Nanobody mutations against a Natrarchaeobius halobacterial output domain-containing protein

Target sequence: MGPGESTTVTIVQEISDRDGVRPTDLEPPLYEVVDTEALDALFRSSGDDTDTATVRLEFTYRGYTVSVTGPQEVEIEPTRRSAESSSD

Starting nanobody sequence: QVQLVESGGGLVQAGGSLRLSCTASGRISDNYLMAWFRQAPGKEREFLATVVVRNDRTYYMDSVKGRFTISRDKGKNTVYLQMDSLKPEDTAVYYCTAIYRRPTSETYWGQGTQVTVSS

Co-folded model of the target and the binder:
């Protein structure tokens, strides 16, 4: 799997940017939370097939809820109500 | 070349359980994932669960966590989906898949088995 096409790389880049750390310095590493090769394989098979299948995964990583719906379609939110919906 | 055959589908009352089986006719190496997908009428086929053959790690779609369990029998090239606490919205054709981890390989699909959950 080349860089830049990987769902795994997208997740690592997004979270490292948000946390202000280098991707190689994320703790725990993403592969301890999810099998990154399996994740990439699932989304590769759904993204390139004309007979499309939907793959949707959600997991928690470094206090974020990571929702993946496509090869580079990643939504990342704080897991809890850390950002209160009601504000003054 | 891998052929996959699902079995164990059927009609069940809401709250009930079913166990699906999928047997592979070809060699399944450690470089495969085995997975279950389903397709309800009028909807896209959707991922449910996968098991990584190399290390037996499992991953589930959130809506089925705690109700569905994927497992496999290493000696028989068989993967199972135990479905508990079934709901009418689980009604679908359930497909077994074998997905090769390298990017140049094909995904194999079974013919599907119907699961119908009546209220």
């Amino acid at each position: 799997m080349g860089p830049g096409e990987s769902t795994t790389v997208t997740i690592v880049q997004e979270i490292s940017d948000r946390d202000g750390v280098r991707p190689t310095d994320l703790e725990p590493p993403l592969y301890e939370v999810v099998d990154t090769e399996a994740l990439d394989a699932l989304f590769r098979s759904s993204g390139d097939d004309t007979d499309t299948a939907t793959v949707r995964l959600e997991f928690t990583y470094r206090g974020y809820t990571v929702s993946v719906t496509g090869p580079q379609e990643v939504e990342i939110e704080p897991t809890r109500r850390s950002a209160e919906s009601s504000s003054d | 070349q891998v052929q996959l055959v699902e079995s164990g589908g059927g009609l069940v009352q809401a709250g009930g359980s079913l166990r699906l089986s999928c047997t592979a006719s070809g060699r399944i190496s450690d470089n495969y994932l085995m997975a279950w997908f389903r397709q309800a009428p009028g909807k896209e086929r959707e991922f449910l669960a996968t098991v990584v053959v190399r290390n037996d790690r499992t991953y589930y779609m959130d809506s089925v966590k705690g109700r569905f369990t994927i497992s496999r029998d290493k000696g028989k090239n068989t993967v199972y989906l135990q479905m508990d606490s079934l709901k009418p919205e689980d009604t679908a054709v359930y497909y077994c898949t074998a997905i090769y981890r390298r990017p140049t390989s094909e995904t194999y699909w079974g013919q599907g088995t119907q699961v119908t959950v009546s209220s």

The site spans a helical stretch of the target (E37, A38, L39, A41, L42), a strand (V55 to E58) and nearby loop residues, including V34, D35, R44 and T54. Numbering is sequential along each chain, with no antibody scheme. All structures and outcomes here come from computational prediction, and none from an assay. Each trial mutates the reference, meaning the best design so far. At first this is the starting nanobody, which cannot be placed reliably on the target.

1. Would Y59I, in CDR2, strengthen the nanobody's grip? No, it is predicted to weaken it. A branched aliphatic side chain replaces an aromatic one, but neither design docks reliably, so no contacts explain the loss. The reference stays.

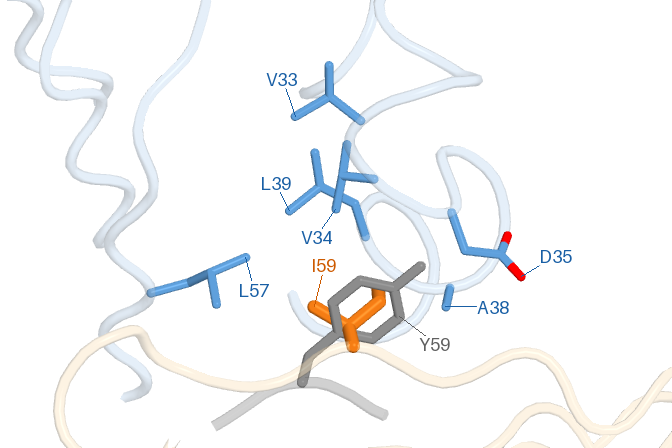
Y59I near target V34, D35, A38, L39 and L57, with the old side chain gray, the new one orange and target residues blue. Only one of the repeated predictions is pictured each time, with dashes for its possible hydrogen bonds; only those that persist from model to model count as bonds in the text.

2. Does combining L33V in CDR1, Y59H in CDR2 and R101Y in CDR3 compromise binding? Yes, the prediction is worse. Two side chains shrink and a positive charge disappears, but there is still no dependable binding mode to interpret. All three are dropped.

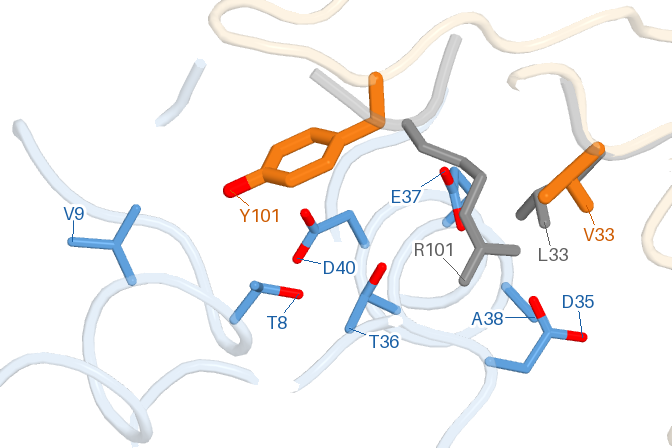
R101Y and L33V in superimposed designs, with target D35, T36, E37 and A38.

3. Do L33M, Y59W and the CDR3 mutation T104P together strengthen, weaken or preserve binding? They strengthen it greatly, by this estimate. A well-defined complex appears. Binder M33 lies against target A38, A41 and L42, while binder W59 covers target V34, D35, A38, L39 and L57. Binder P104 makes no lasting contact. A flexible methionine and a broad indole ring plausibly suit this largely nonpolar surface, though this trial cannot divide the credit. The variant becomes the reference.

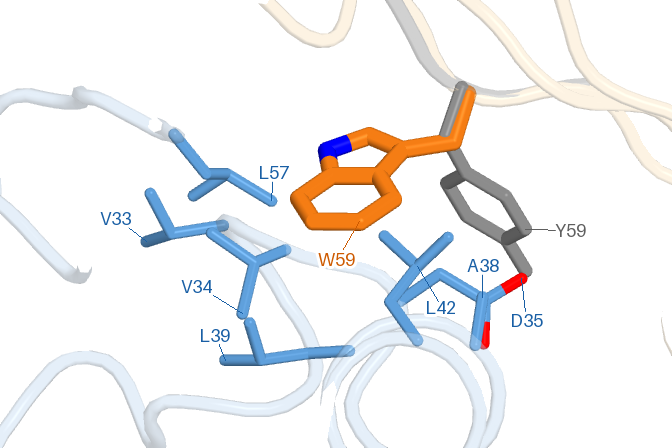
Y59W in superimposed designs, with target V34, D35, A38, L39 and L57.

4. Would the W59H variant bind more weakly than the reference, or more strongly? Much more weakly, the prediction says. Tryptophan reaches from the target's V34 loop across the helix to strand residue L57, whereas histidine leaves no reliable complex. Its smaller, more polar ring probably cannot cover that patch. W59 stays.

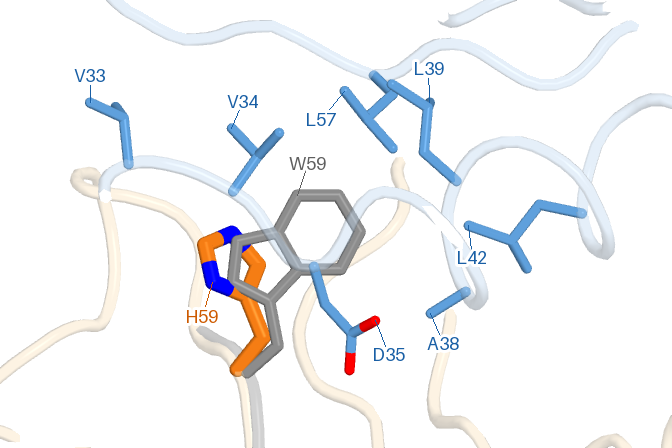
W59H in superimposed designs, with target V34, A38, L39 and L57.

5. Would W59Y tighten the nanobody's hold? No, the modelled hold is far weaker. Restoring the original tyrosine costs the defined binding mode even with binder M33 and P104 present, so the gain in trial 3 depends on tryptophan. A single ring seems insufficient against target V34, A38, L39 and L57, and the mutation is discarded.

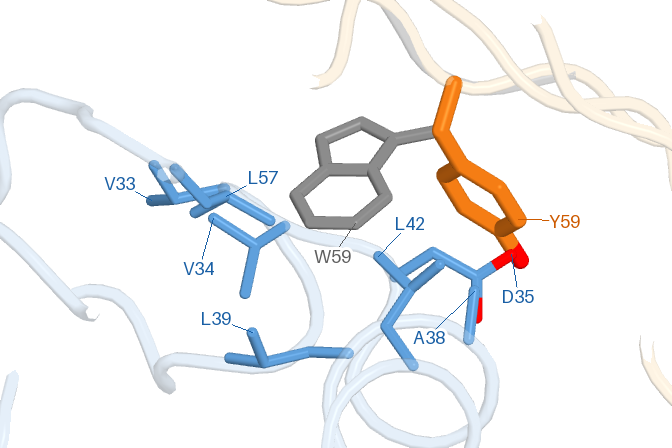
W59Y in superimposed designs, with target V34, D35, A38 and L57.

6. Does W59N compromise binding relative to the reference? Yes, severely, as computed. Asparagine can form hydrogen bonds but offers little nonpolar surface in place of the indole's packing on target V34, L39 and L57. The nanobody again has no settled position, and W59 is kept.

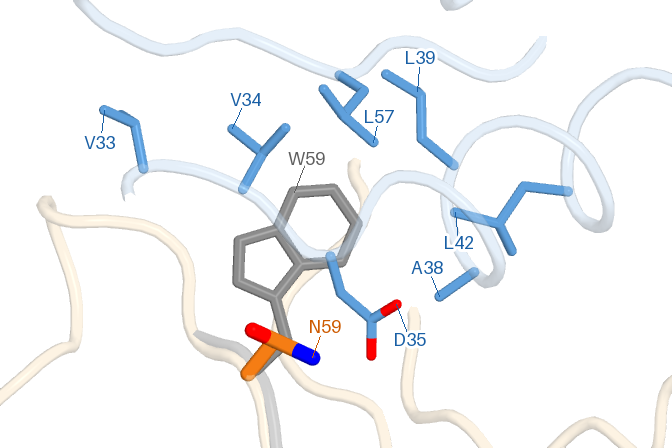
W59N in superimposed designs, with target V34, L39, L42 and L57.

7. What is the best estimate for Y100H in CDR3: stronger, weaker or unchanged binding? Stronger, by this estimate. Neither side chain touches the target consistently, although binder P103 now rests against target R44. The effect may be indirect, through the shape of CDR3. H100 is carried into the new reference.

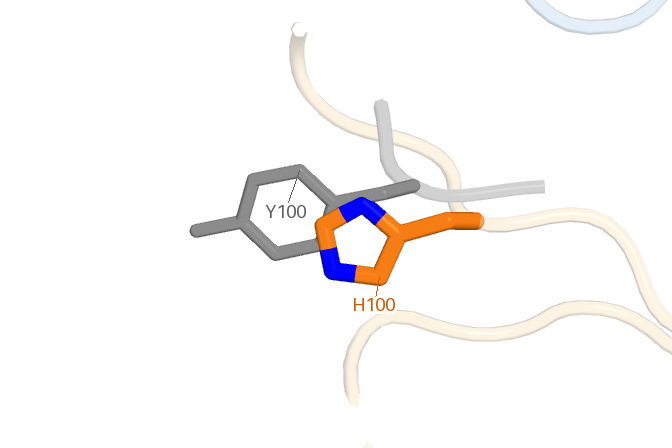
Y100H, with no target residue close enough to be drawn.

8. Would a variant with R102K, P104T and S105N, all in CDR3, bind more weakly or more strongly? More weakly, according to the prediction. Where binder R102 only grazes target R44, K102 makes a backbone hydrogen bond to it, as does H100. T104 newly brushes target R44, position 105 stays peripheral, and binder I99 settles against target A41 and L42. However, binder R57 loses its salt bridge to target E37, and P103 loses its packing on target R44. These losses may outweigh the gains, but no single mutation can be blamed. None is kept.

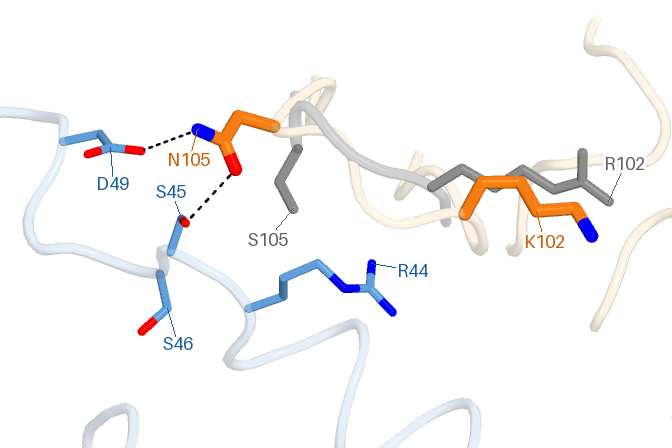
S105N and R102K, with target R44, S45, S46 and D49.

9. Would W59Y, R101I and P103N together improve the grip? No, it is predicted to be far weaker. The nanobody shifts. Its Y59 still touches target V34, D35 and L57 and hydrogen bonds to the D35 backbone, but misses A38 and L39. Binder I101 packs against target E37 and A41, giving up arginine's salt bridge to E37 and backbone hydrogen bond to R44. Binder N103 loses proline's contact with target R44, and M33 leaves target A41 and L42. New framework contacts with target T54 and V55 evidently do not compensate. Given trial 5, tyrosine is the likeliest cause. The reference stands.

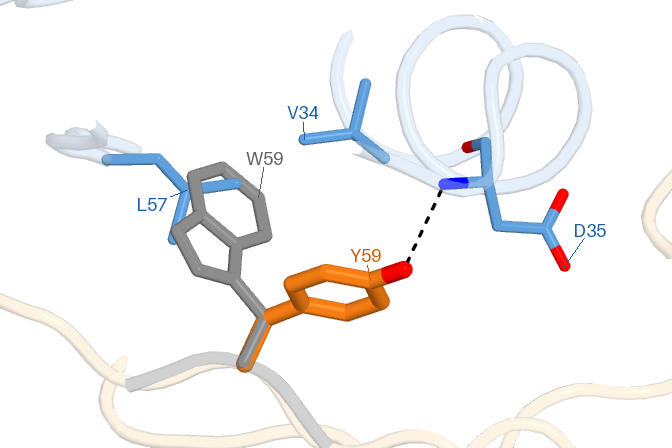
W59Y in superimposed designs, with target V34, D35 and L57.

10. Does the combination of M33G, P103I and S105A compromise binding? Yes, the predicted loss is large, and no reliable complex remains. Glycine removes the side chain that meets target A38, A41 and L42, isoleucine replaces the rigid proline against target R44, and alanine replaces a serine that only skims target R44 and S46. Lost helix packing and a changed loop shape are both plausible causes. All three are set aside.

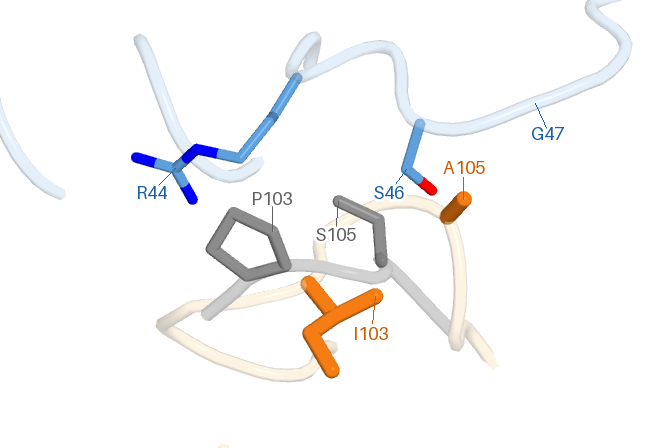
S105A and P103I in superimposed designs, with target R44, S46 and G47.

11. Does R101D strengthen, weaken or preserve binding? It preserves it, by this estimate. Reversing the charge removes the salt bridge to target E37, while the backbone hydrogen bond to target R44 survives. That salt bridge therefore seems dispensable, as exposed ones often are. With no gain, the reference keeps R101.

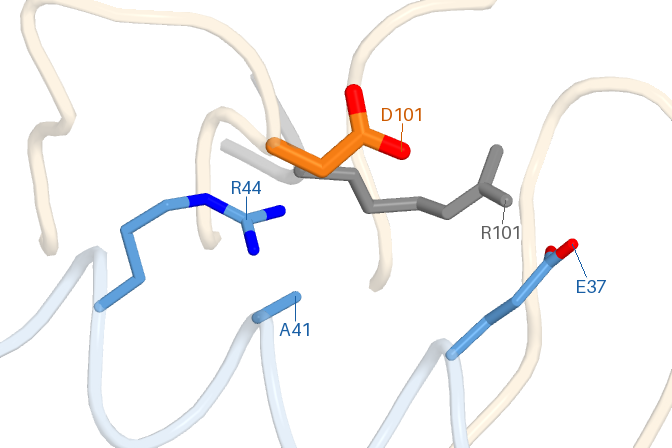
R101D, with target E37, A41 and R44.

12. Would W59Y bind more weakly or more strongly than the reference now that H100 is present? Far more weakly, in the prediction. The indole's contacts with the target loop, helix and strand again give way to an uncertain placement. H100 does not make up for the smaller ring, and W59 remains.

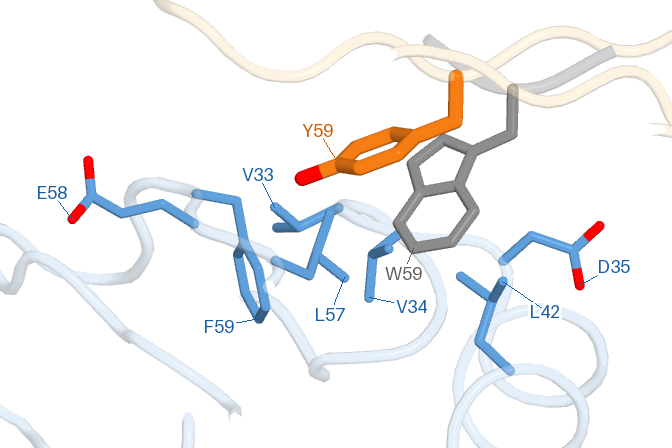
W59Y, with target V33, V34, D35, L42 and L57.

13. Would I99L, R101I and R102E, all in CDR3, strengthen the grip? Yes, they are predicted to strengthen it. Binder L99 packs against target A41 and L42, which isoleucine only grazes. Binder I101 trades the salt bridge to target E37 for packing against it and keeps the backbone hydrogen bond to target R44. Binder E102 swaps arginine's slight contact with target R44 for a place near target E37, a like charge, and binder R45 loses contact with target A53. Better nonpolar packing may explain the gain, but no mutation is isolated. All three enter the reference.

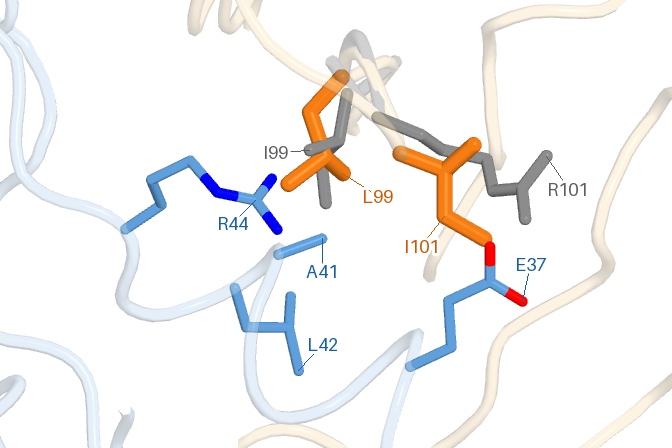
R101I and I99L, with target E37, A41, L42 and R44.

14. Does E102I compromise binding? Yes, it is computed to be far worse. Removing an acid beside target E37 might seem helpful, yet the nanobody no longer docks reliably, which the contacts do not explain. Arginine, lysine and glutamate all appear here in well-defined complexes, so the loop may need a long, polar side chain. E102 stays.

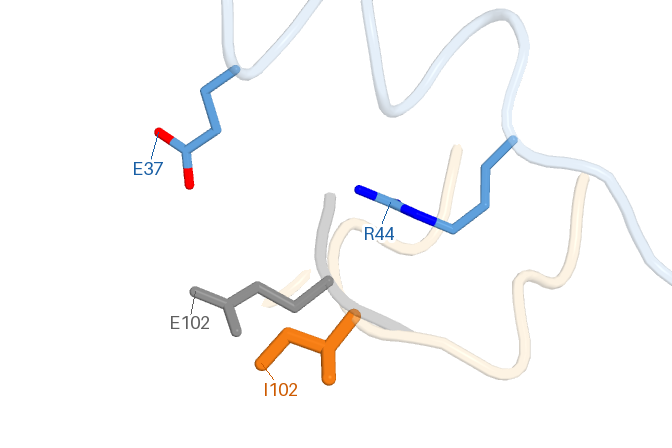
E102I in superimposed designs, with target E37 and R44.

15. Do R54E in CDR2, L99Y and I101K together strengthen, weaken or preserve binding? They roughly preserve it, by this estimate. Binder position 54 loses its salt bridge to target E37, while Y99 packs on target A41 and L42 as leucine does. Binder K101 keeps the backbone hydrogen bond to target R44 but not the packing on E37, and binder M33 exchanges target L42 for E37. These positions appear tolerant, though the effects could cancel. The reference is unchanged.

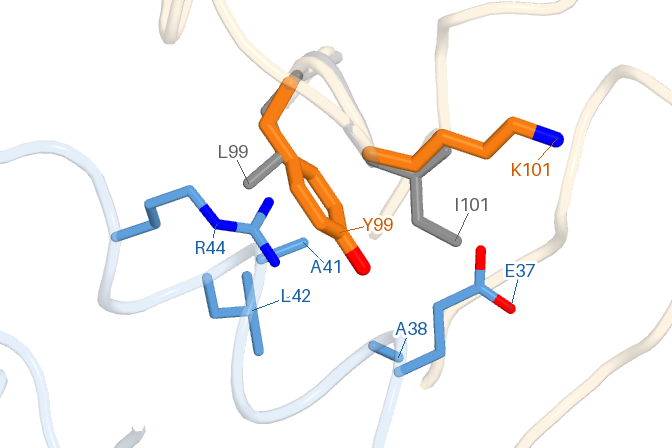
I101K and L99Y, with target E37, A38, A41, L42 and R44.

16. Would the T50S variant, altered in CDR2, bind more weakly or more strongly? Probably neither, as the predictions are about equal. Both small hydroxyl side chains just brush target A38, so threonine's methyl group seems to add little. T50 is retained.

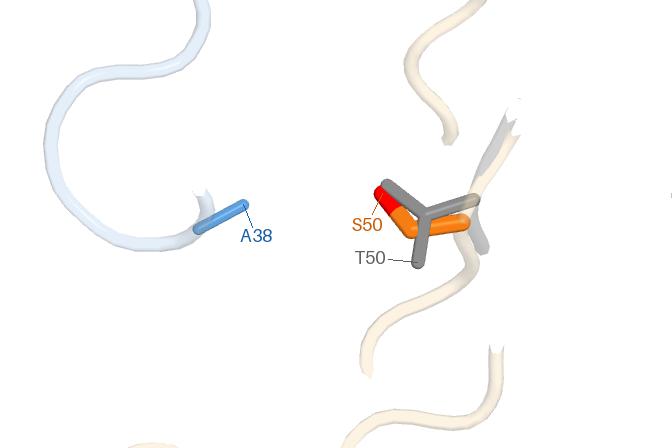
T50S, with target A38.

The best design overall comes from trial 13. It carries L33M, Y59W, I99L, Y100H, R101I, R102E and T104P, and is predicted to bind far better than the starting nanobody.

Final nanobody sequence: QVQLVESGGGLVQAGGSLRLSCTASGRISDNYMMAWFRQAPGKEREFLATVVVRNDRTWYMDSVKGRFTISRDKGKNTVYLQMDSLKPEDTAVYYCTALHIEPPSETYWGQGTQVTVSS

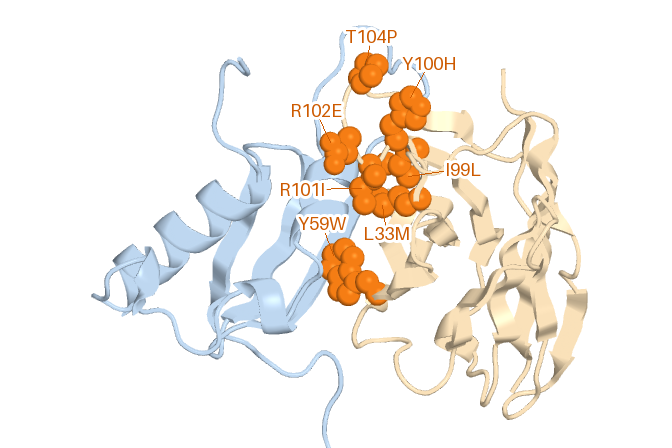
The final complex, with the target pale blue, the binder pale orange and side chains that differ from the start as orange spheres.

Above all, the predictions favor tryptophan at binder position 59, spanning target V34, D35, A38, L39 and L57. They also favor nonpolar packing on the target helix around A41 and L42, supplied by binder M33 and L99. The binder's framework, never mutated here, holds the target strand: F37, F47, M61 and W109 together cover target L42, V55 and L57, while binder R45 and F47 make backbone hydrogen bonds there.

Around this core, binder E44 forms a salt bridge with target R56, and binder R57 with target D35 and E37. The bridges to target E37 from binder positions 54 and 101 appear less important. In CDR3, the predictions favor histidine over tyrosine at 100, and the best design pairs a backbone hydrogen bond from 101 with P103 packing, both at target R44. They argue against smaller side chains at 59, isoleucine at 102 and, less certainly, giving up M33 or P103.